# Single and paired edits to a minibinder against an ArnR1-like protein

The target was an ArnR1-like winged helix-turn-helix domain-containing protein from a Candidatus Bathyarchaeota archaeon.

Target sequence: MMSPRRSQLEIRLNILSAVRDGVDKPTRIMYAANMSWKPVQRILSHLVEQGLLEVRMNTESRQSKRLYVLTDKGANVIDYFEKAKEILSLEEVYAGD

Starting binder sequence: SEEEERAARRFVRLLNAMLGAPADPGDERLEKIFKRLFRKNPEEGRRVLKAFEEFERRLEREE

Predicted structure:
Amino acid sequence: MMSPRRSQLEIRLNILSAVRDGVDKPTRIMYAANMSWKPVQRILSHLVEQGLLEVRMNTESRQSKRLYVLTDKGANVIDYFEKAKEILSLEEVYAGD
Amino acid sequence: SEEEERAARRFVRLLNAMLGAPADPGDERLEKIFKRLFRKNPEEGRRVLKAFEEFERRLEREE
């Protein structure tokens, strides 16, 4: 079995998919995307810079915590990719093509 | 065919650009997956690629 090393593209799409599903806390995004803390923080920062995510500050805690939500651009990108993944999953189920 | 292979490479390159992702050796795996998509569902593949290209161009040229 080939090792499932994810490309930089796959990692970013996985993060966007998790955020689309309502995962907004960076520690939860870390677990949902199966990543270590420093890499996930760097990538989240890049996704904000690219306009795919935006940061919201959680004001319920005295230690403000960052929450991440999709922008319209981010939602469009992940929607196209998720459609492609859905098709590919059906192809894998039918195997041999 | 070479057409589907080129379309798959172009699609991955567009996604990398939109996501700010650097080129990665793991992109070959995604290219193979999208090549299958374009081969098995050529109309759907072309529609997805064209929509992405048009979406990216509109974001750059907004008027």
């Amino acid at each position: 079995m080939m090792s499932p090393r994810r490309s930089q593209l796959e990692i970013r799409l996985n993060i966007l998919s998790a955020v689309r599903d309502g995962v907004d806390k960076p520690t939860r995004i870390m677990y949902a995307a199966n990543m270590s803390w420093k890499p996930v923080q760097r990538i989240l920062s890049h996704l904000v810079e690219q306009g795919l995510l935006e940061v919201r500050m959680n004001t319920e805690s005295r230690q403000s915590k960052r929450l991440y939500v999709l922008t319209d651009k981010g939602a469009n990108v992940i929607d196209y990719f998720e459609k492609a993944k859905e098709i590919l999953s059906l192809e894998e189920v039918y195997a041999g093509d | 065919s070479e057409e589907e292979e080129r379309a798959a490479r172009r699609f991955v390159r567009l996604l990398n650009a939109m996501l700010g992702a650097p080129a990665d050796p793991g992109d070959e795996r995604l290219e193979k997956i999208f090549k299958r998509l374009f081969r098995k569902n050529p109309e759907e593949g072309r529609r997805v690629l064209k929509a992405f290209e048009e979406f990216e161009r509109r974001l750059e040229r907004e008027e």

All structures and binding outcomes were computational predictions, and none was measured experimentally.

## Round 1: N41Q

N41Q lengthened Asn41, a binder loop residue that grazed the target's Ile87 and Glu91. No effect on affinity was predicted, and the starting design remained the parent, the basis for the next edit. Gln41 formed a hydrogen bond to that glutamate, but probably gained little over bonding to water.

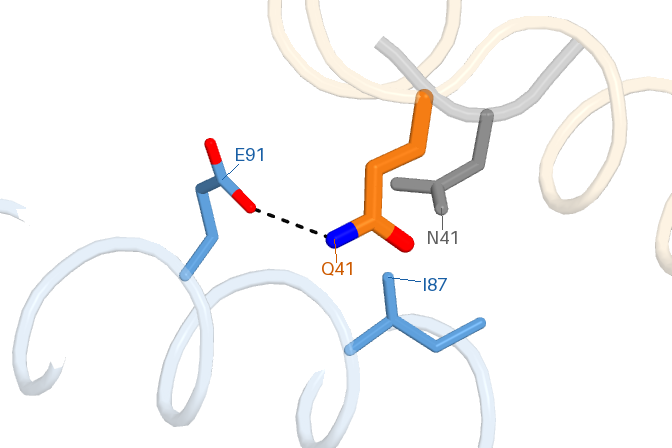
N41Q near target Ile87 and Glu91, with the old side chain gray, the new one orange and target residues blue. The close-ups each come from a single predicted structure, whose polar contacts are dashed; a bond that most other predictions lack is treated as absent in the text.

## Round 2: A17S

A17S added a hydroxyl to Ala17, which brushed target Gln50 from the binder's first helix. In a word, the prediction was neutral, so the parent was kept. Ser17 was just as peripheral, which probably explained the tolerance.

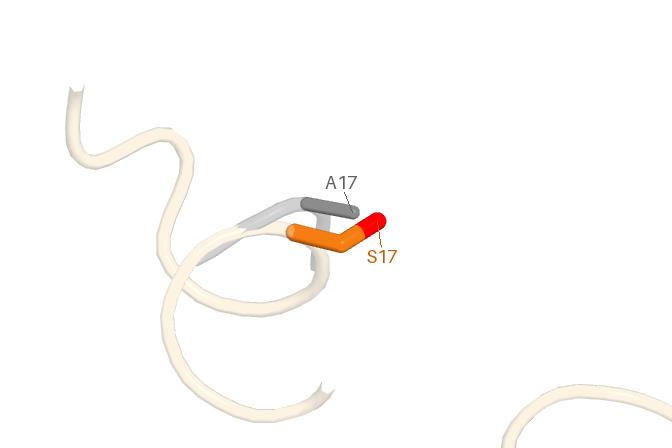
A17S, with no target residue close enough to be drawn.

## Round 3: D24N

D24N removed the charge from Asp24, a binder loop residue that touched target Ser7 and Gln8 and hydrogen-bonded to the latter's backbone. Predicted affinity was lower than the parent's, and the edit was dropped. The variant could not be placed reliably on the target. Target Gln8 begins a helix, where exposed backbone NH groups may suit a carboxylate better than a neutral amide.

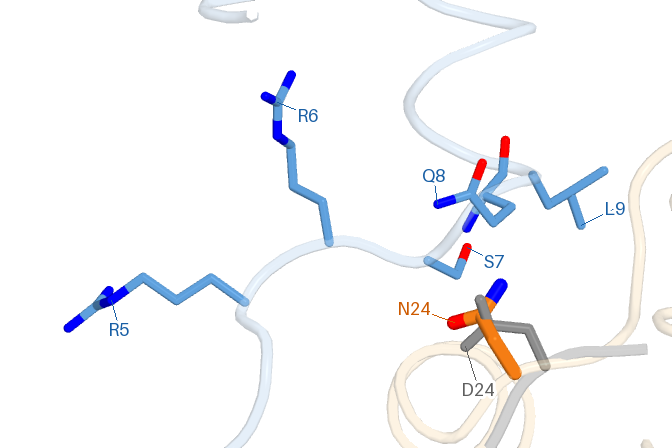
D24N with target Arg5, Arg6, Ser7, Gln8 and Leu9.

## Round 4: M18R

M18R replaced Met18 in the binder's first helix, which lightly touched target Gln50, Leu52 and Val77. The edit produced weaker predicted binding and was discarded. Arg18 lay against target Val77, and its positive charge may have been unwelcome beside that nonpolar residue and the nearby target Lys73.

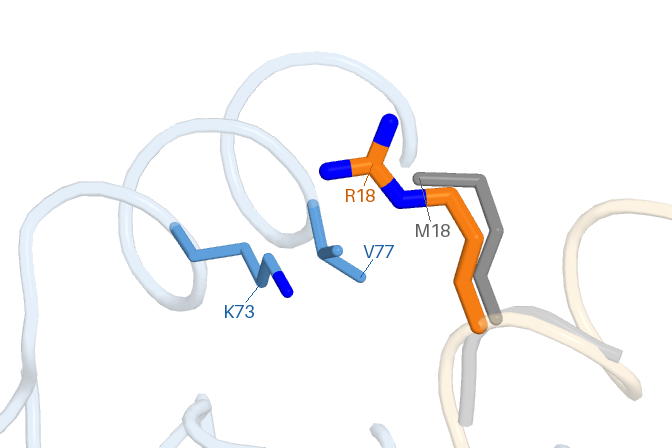
M18R with target Lys73 and Val77.

## Round 5: F55D

F55D exchanged Phe55, which rested on target Asn76 from the binder's third helix, for a small acid. It did essentially nothing to predicted binding, and the parent stood. Asp55 only skimmed target Lys73, which binder Met18 now also touched. The aromatic ring appeared dispensable at this edge.

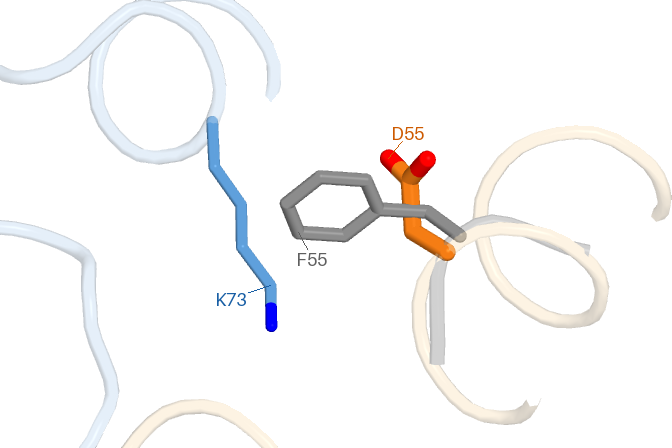
F55D near target Lys73, with the old binder laid onto the new pose.

## Round 6: L19I

L19I changed Leu19 in the binder's first helix, which sat among target Leu9, Arg12, Leu13, Leu52 and Val77. The predicted interaction benefited, and the variant became the parent. Ile19 kept those partners and also reached target Leu16. Elsewhere, binder Leu15 met target Phe81, and binder Asp27 hydrogen-bonded to target Ser7. Moving the side-chain branch probably filled this largely hydrophobic pocket more fully.

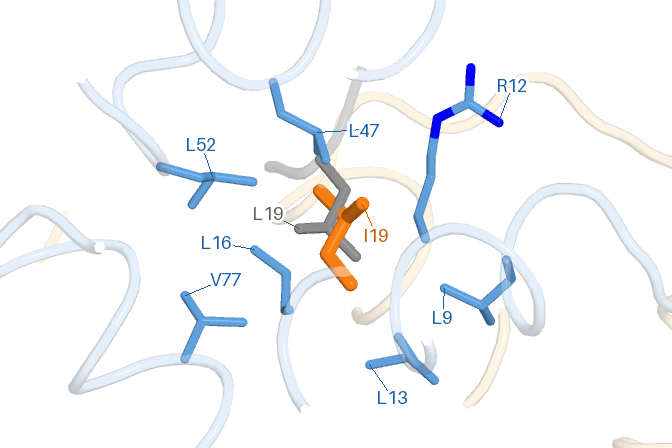
L19I among target Leu9, Arg12, Leu13, Leu16, Leu47, Leu52 and Val77.

## Round 7: I19F

I19F put an aromatic ring in place of binder Ile19, in the pocket lined by target Leu9, Arg12, Leu13, Leu16, Leu52 and Val77. No effect on affinity was expected, and isoleucine was retained. Phe19 traded target Leu52 for Phe81 while still reaching Leu16. The pocket seemed to accept either shape, perhaps because both extended to that leucine.

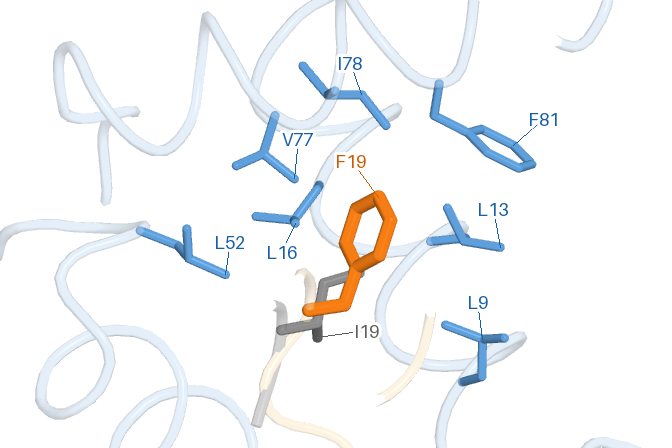
I19F among target Leu9, Leu13, Leu16, Leu52, Val77, Ile78 and Phe81.

## Round 8: V48I

V48I added a carbon to Val48 in the binder's third helix, which touched target Ala84 and Ile87. The predicted result was, in a word, better, and the edit was carried forward. Ile48 contacted target Lys83 and Ile87, while binder Phe34 took up target Ala84 and binder Leu15 reached target Leu13. The modest added bulk may have seated the binder more snugly along the target helix.

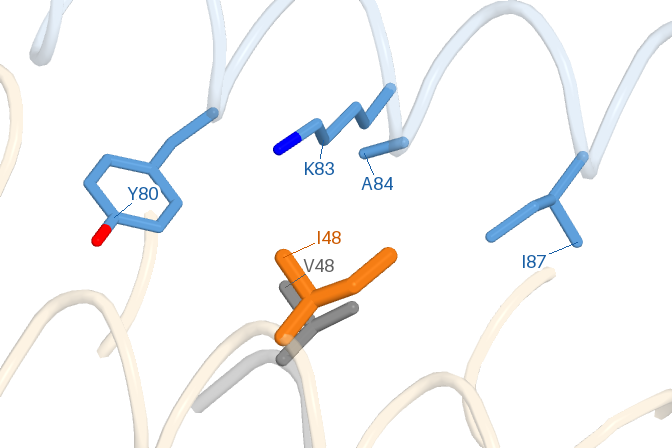
V48I with target Tyr80, Lys83, Ala84 and Ile87, the old binder laid onto the new pose.

## Round 9: A21L+D24E

A21L+D24E altered the binder's first loop, where Ala21 touched target Leu9, and Asp24 touched target Ser7 and hydrogen-bonded to the Gln8 backbone. Predicted affinity exceeded the parent's, and both edits were adopted.

Leu21 spread across target Gln8, Leu9, Arg12 and His46. Glu24 preserved the charge and the hydrogen bond while also resting against target Gln8. Broader nonpolar coverage with the acidic anchor intact was a plausible explanation, but neither edit could be credited alone.

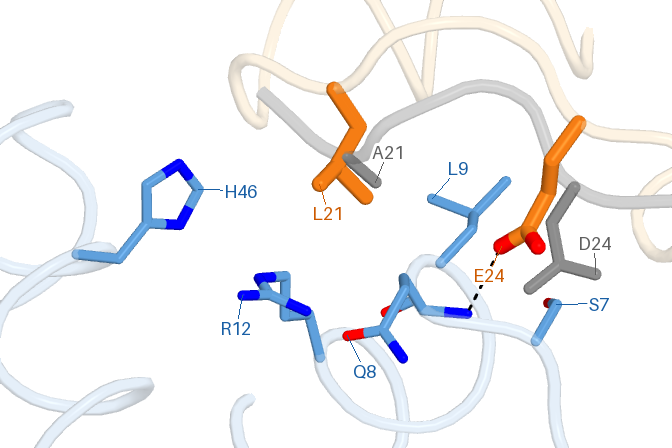
A21L+D24E with target Ser7, Gln8, Leu9, Arg12 and His46.

## Round 10: L59Y

L59Y enlarged Leu59, which leaned on target Lys73 from near the end of the binder's third helix. It produced weaker modelled binding and was rejected. Tyr59 touched the same lysine, while the distant binder Asn41 lost its contacts with target Ile87 and Glu91. The local contacts did not explain the decline.

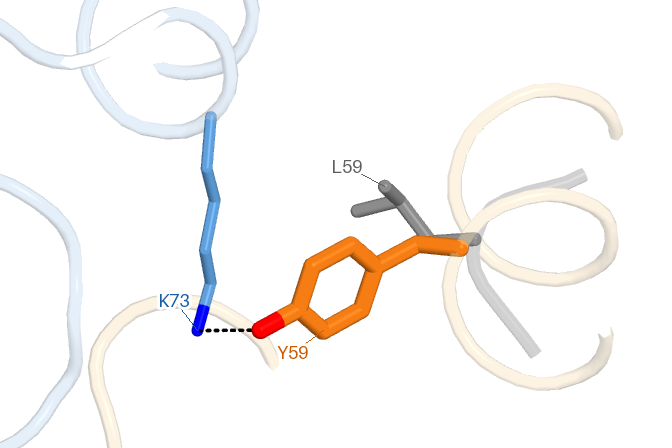
L59Y beside target Lys73.

## Round 11: F52L

F52L removed the ring of Phe52, which lay against target Tyr80 from the binder's third helix. The edit reduced predicted binding, so the parent was kept. Leu52 still touched that tyrosine, but binder Phe11 and Leu15 both lost contact with target Phe81. The ring may have supported neighboring binder side chains as well as pairing with the tyrosine.

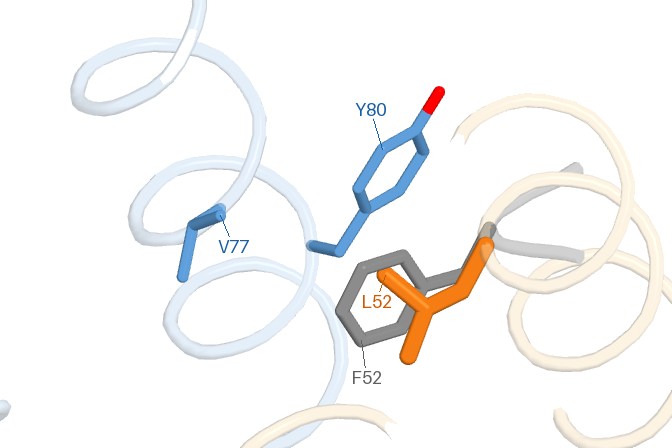
F52L with target Val77 and Tyr80.

## Round 12: L37F+E44D

L37F+E44D enlarged Leu37 in the binder's second helix, which touched target Ala84 and Ile87, and shortened Glu44 in its third, which also touched target Ile87. The predicted interaction suffered greatly, and neither edit was kept.

Phe37 contacted target Ile87 and Glu91 but no longer Ala84, and Asp44 had no consistent partner on the target. The ring may have been too bulky, the acid too short, or both; the paired edit could not separate these causes.

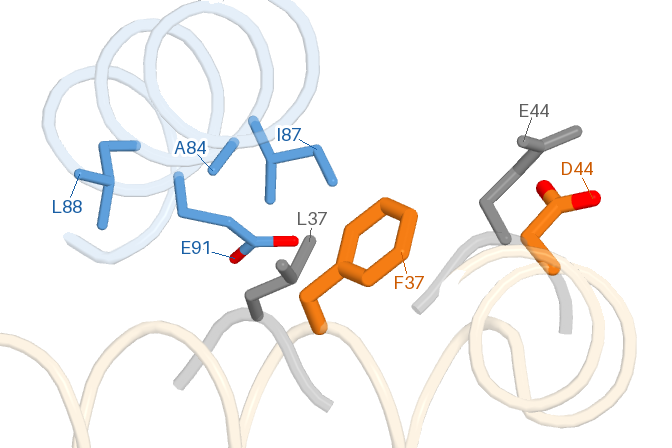
L37F+E44D with target Ala84, Ile87, Leu88 and Glu91.

## Round 13: L30Y

L30Y replaced Leu30 in the binder's second helix, which nestled against target Leu9, Glu10 and Phe81. The predicted effect on affinity was strongly detrimental, and the edit was dropped. Tyr30 kept the same partners, but binder Phe11 lost target Phe81 and Ala84. A larger side chain with a polar tip probably disturbed the close fit here.

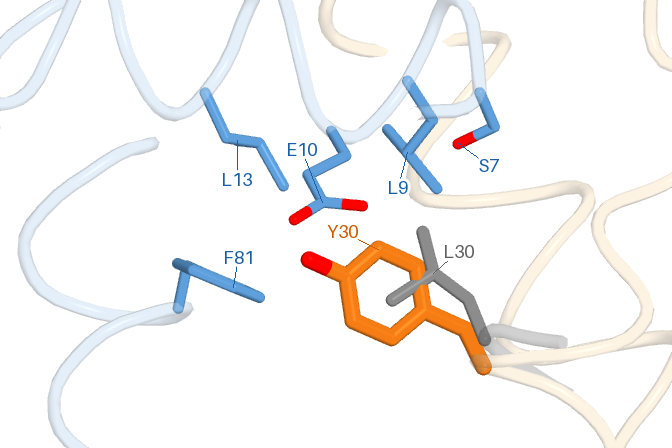
L30Y with target Ser7, Leu9, Glu10, Leu13 and Phe81.

## Round 14: L30R

L30R placed a positive charge at the same binder position, where leucine met target Leu9, Glu10 and Phe81. Put briefly, the prediction was far worse, and Leu30 stayed. No dependable binding arrangement emerged, despite the chance of pairing with target Glu10. Like tyrosine, arginine was probably too large and polar for this mostly hydrophobic site.

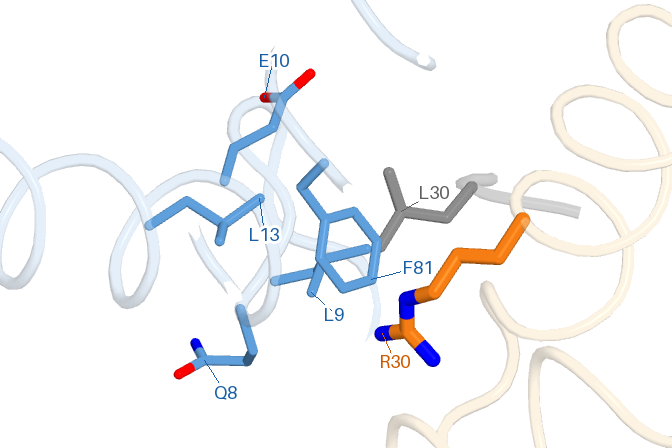
L30R with target Gln8, Leu9, Glu10, Leu13 and Phe81.

## Round 15: L37V

L37V shortened binder Leu37, which contacted target Ala84 and Ile87 from the second helix. Predicted affinity was higher than the parent's, and the edit was adopted. Val37 kept both partners and added target Leu88, while binder Ile48 shifted from target Ile87 to Ala84. A compact side chain may have let the helices nest more closely, consistent with the decline seen in the Phe37-containing pair.

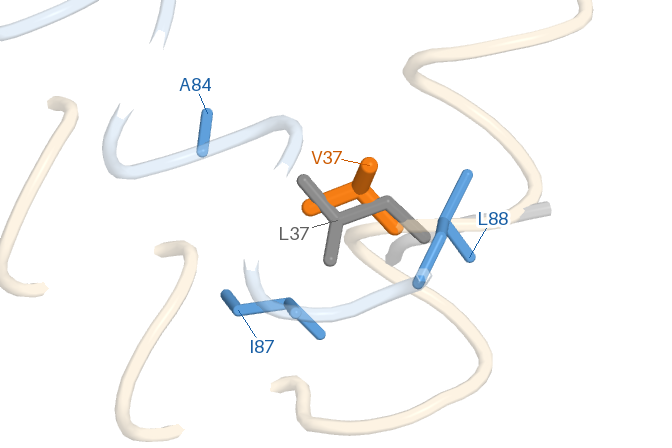
L37V with target Ala84, Ile87 and Leu88.

## Round 16: I48W

I48W substituted a large indole for binder Ile48, which now touched target Lys83 and Ala84. It produced much weaker predicted binding and was discarded. Trp48 additionally reached target Tyr80 and Ile87, but binder Phe11 and Leu15 lost contact with target Phe81. The site apparently had room for the step from valine to isoleucine, whereas tryptophan may have wedged the surfaces apart.

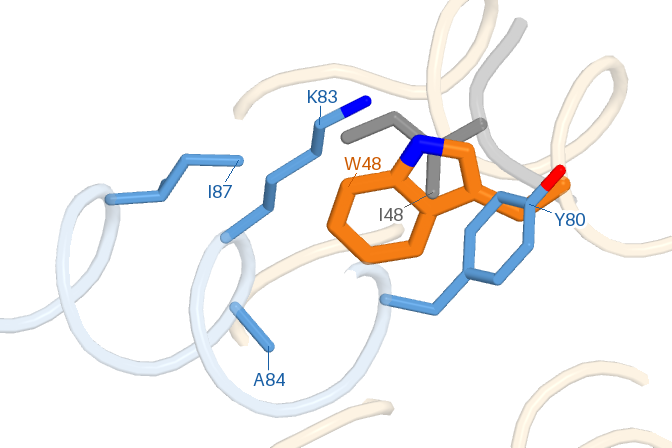
I48W with target Tyr80, Lys83, Ala84 and Ile87.

## Round 17: E44R

E44R reversed the charge of Glu44, which rested on target Ile87 from the binder's third helix. It sharply reduced predicted binding, and the parent was retained. Arg44 only grazed that isoleucine, and the binder shifted: its Phe11 lost target Phe81 and Ala84, and its Asp27 came close to the like-charged target Glu10. Together with the Asp44-containing pair, this suggested that glutamate's charge and length might both help position the binder.

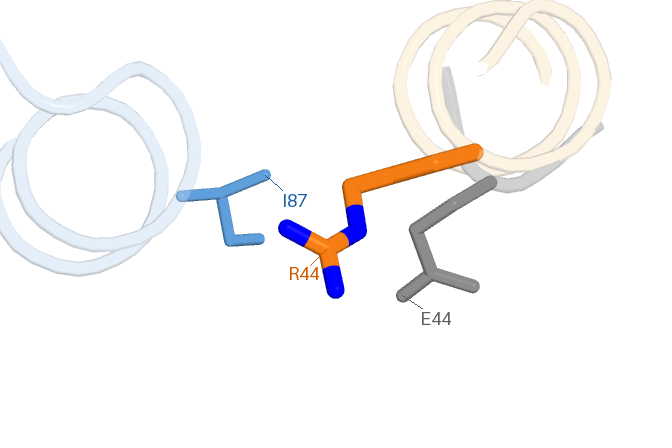
E44R near target Ile87, with the old binder laid onto the new pose.

## Final design and the target's preferences

The best design combined L19I, A21L, D24E, L37V and V48I. It was predicted to bind far better than the starting design, with a confidently modelled interface.

Final binder sequence: SEEEERAARRFVRLLNAMIGLPAEPGDERLEKIFKRVFRKNPEEGRRILKAFEEFERRLEREE

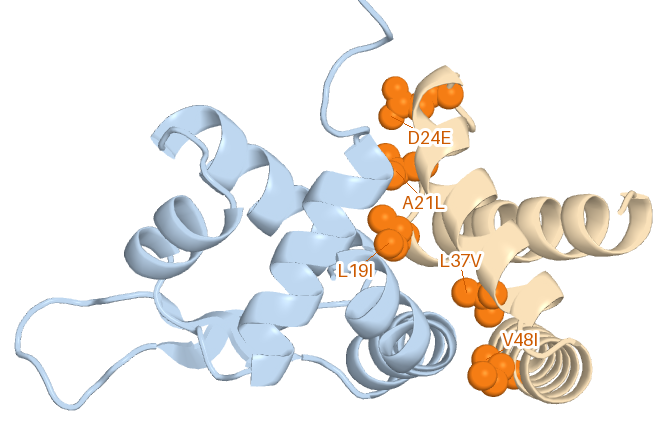
The final complex, with the target pale blue, the binder pale orange and side chains that differ from the start as orange spheres.

The predictions favored a closely fitted hydrophobic center. Binder position 19 suited isoleucine or phenylalanine, reaching to target Leu16. Leucine was preferred at binder position 30, beside target Leu9, and phenylalanine at 52, against target Tyr80. Near target Ala84, moderate aliphatic side chains did best: valine at binder position 37 and isoleucine at 48. Binder Phe11 and Leu15 were never edited, but one or both lost contact with target Phe81 in several variants predicted to bind more weakly.

Around this center, the predictions favored an acid at binder position 24 for the target Gln8 backbone, with Glu24 and Leu21 supported only as a pair, and retention of binder Met18, Glu44 and Leu59. The final model also had salt bridges from binder Arg29 and Arg36 to target Glu10 and Glu92, respectively, though neither was tested. Binder positions 17, 41 and 55 tolerated the edits tried without gain.

The predictions argued against arginine at binder positions 18, 30 and 44, bulky aromatics at 30, 48 and 59, a neutral amide at 24, and leucine in place of the ring at 52. Extra contacts at one position were not enough when the surrounding hydrophobic fit was lost.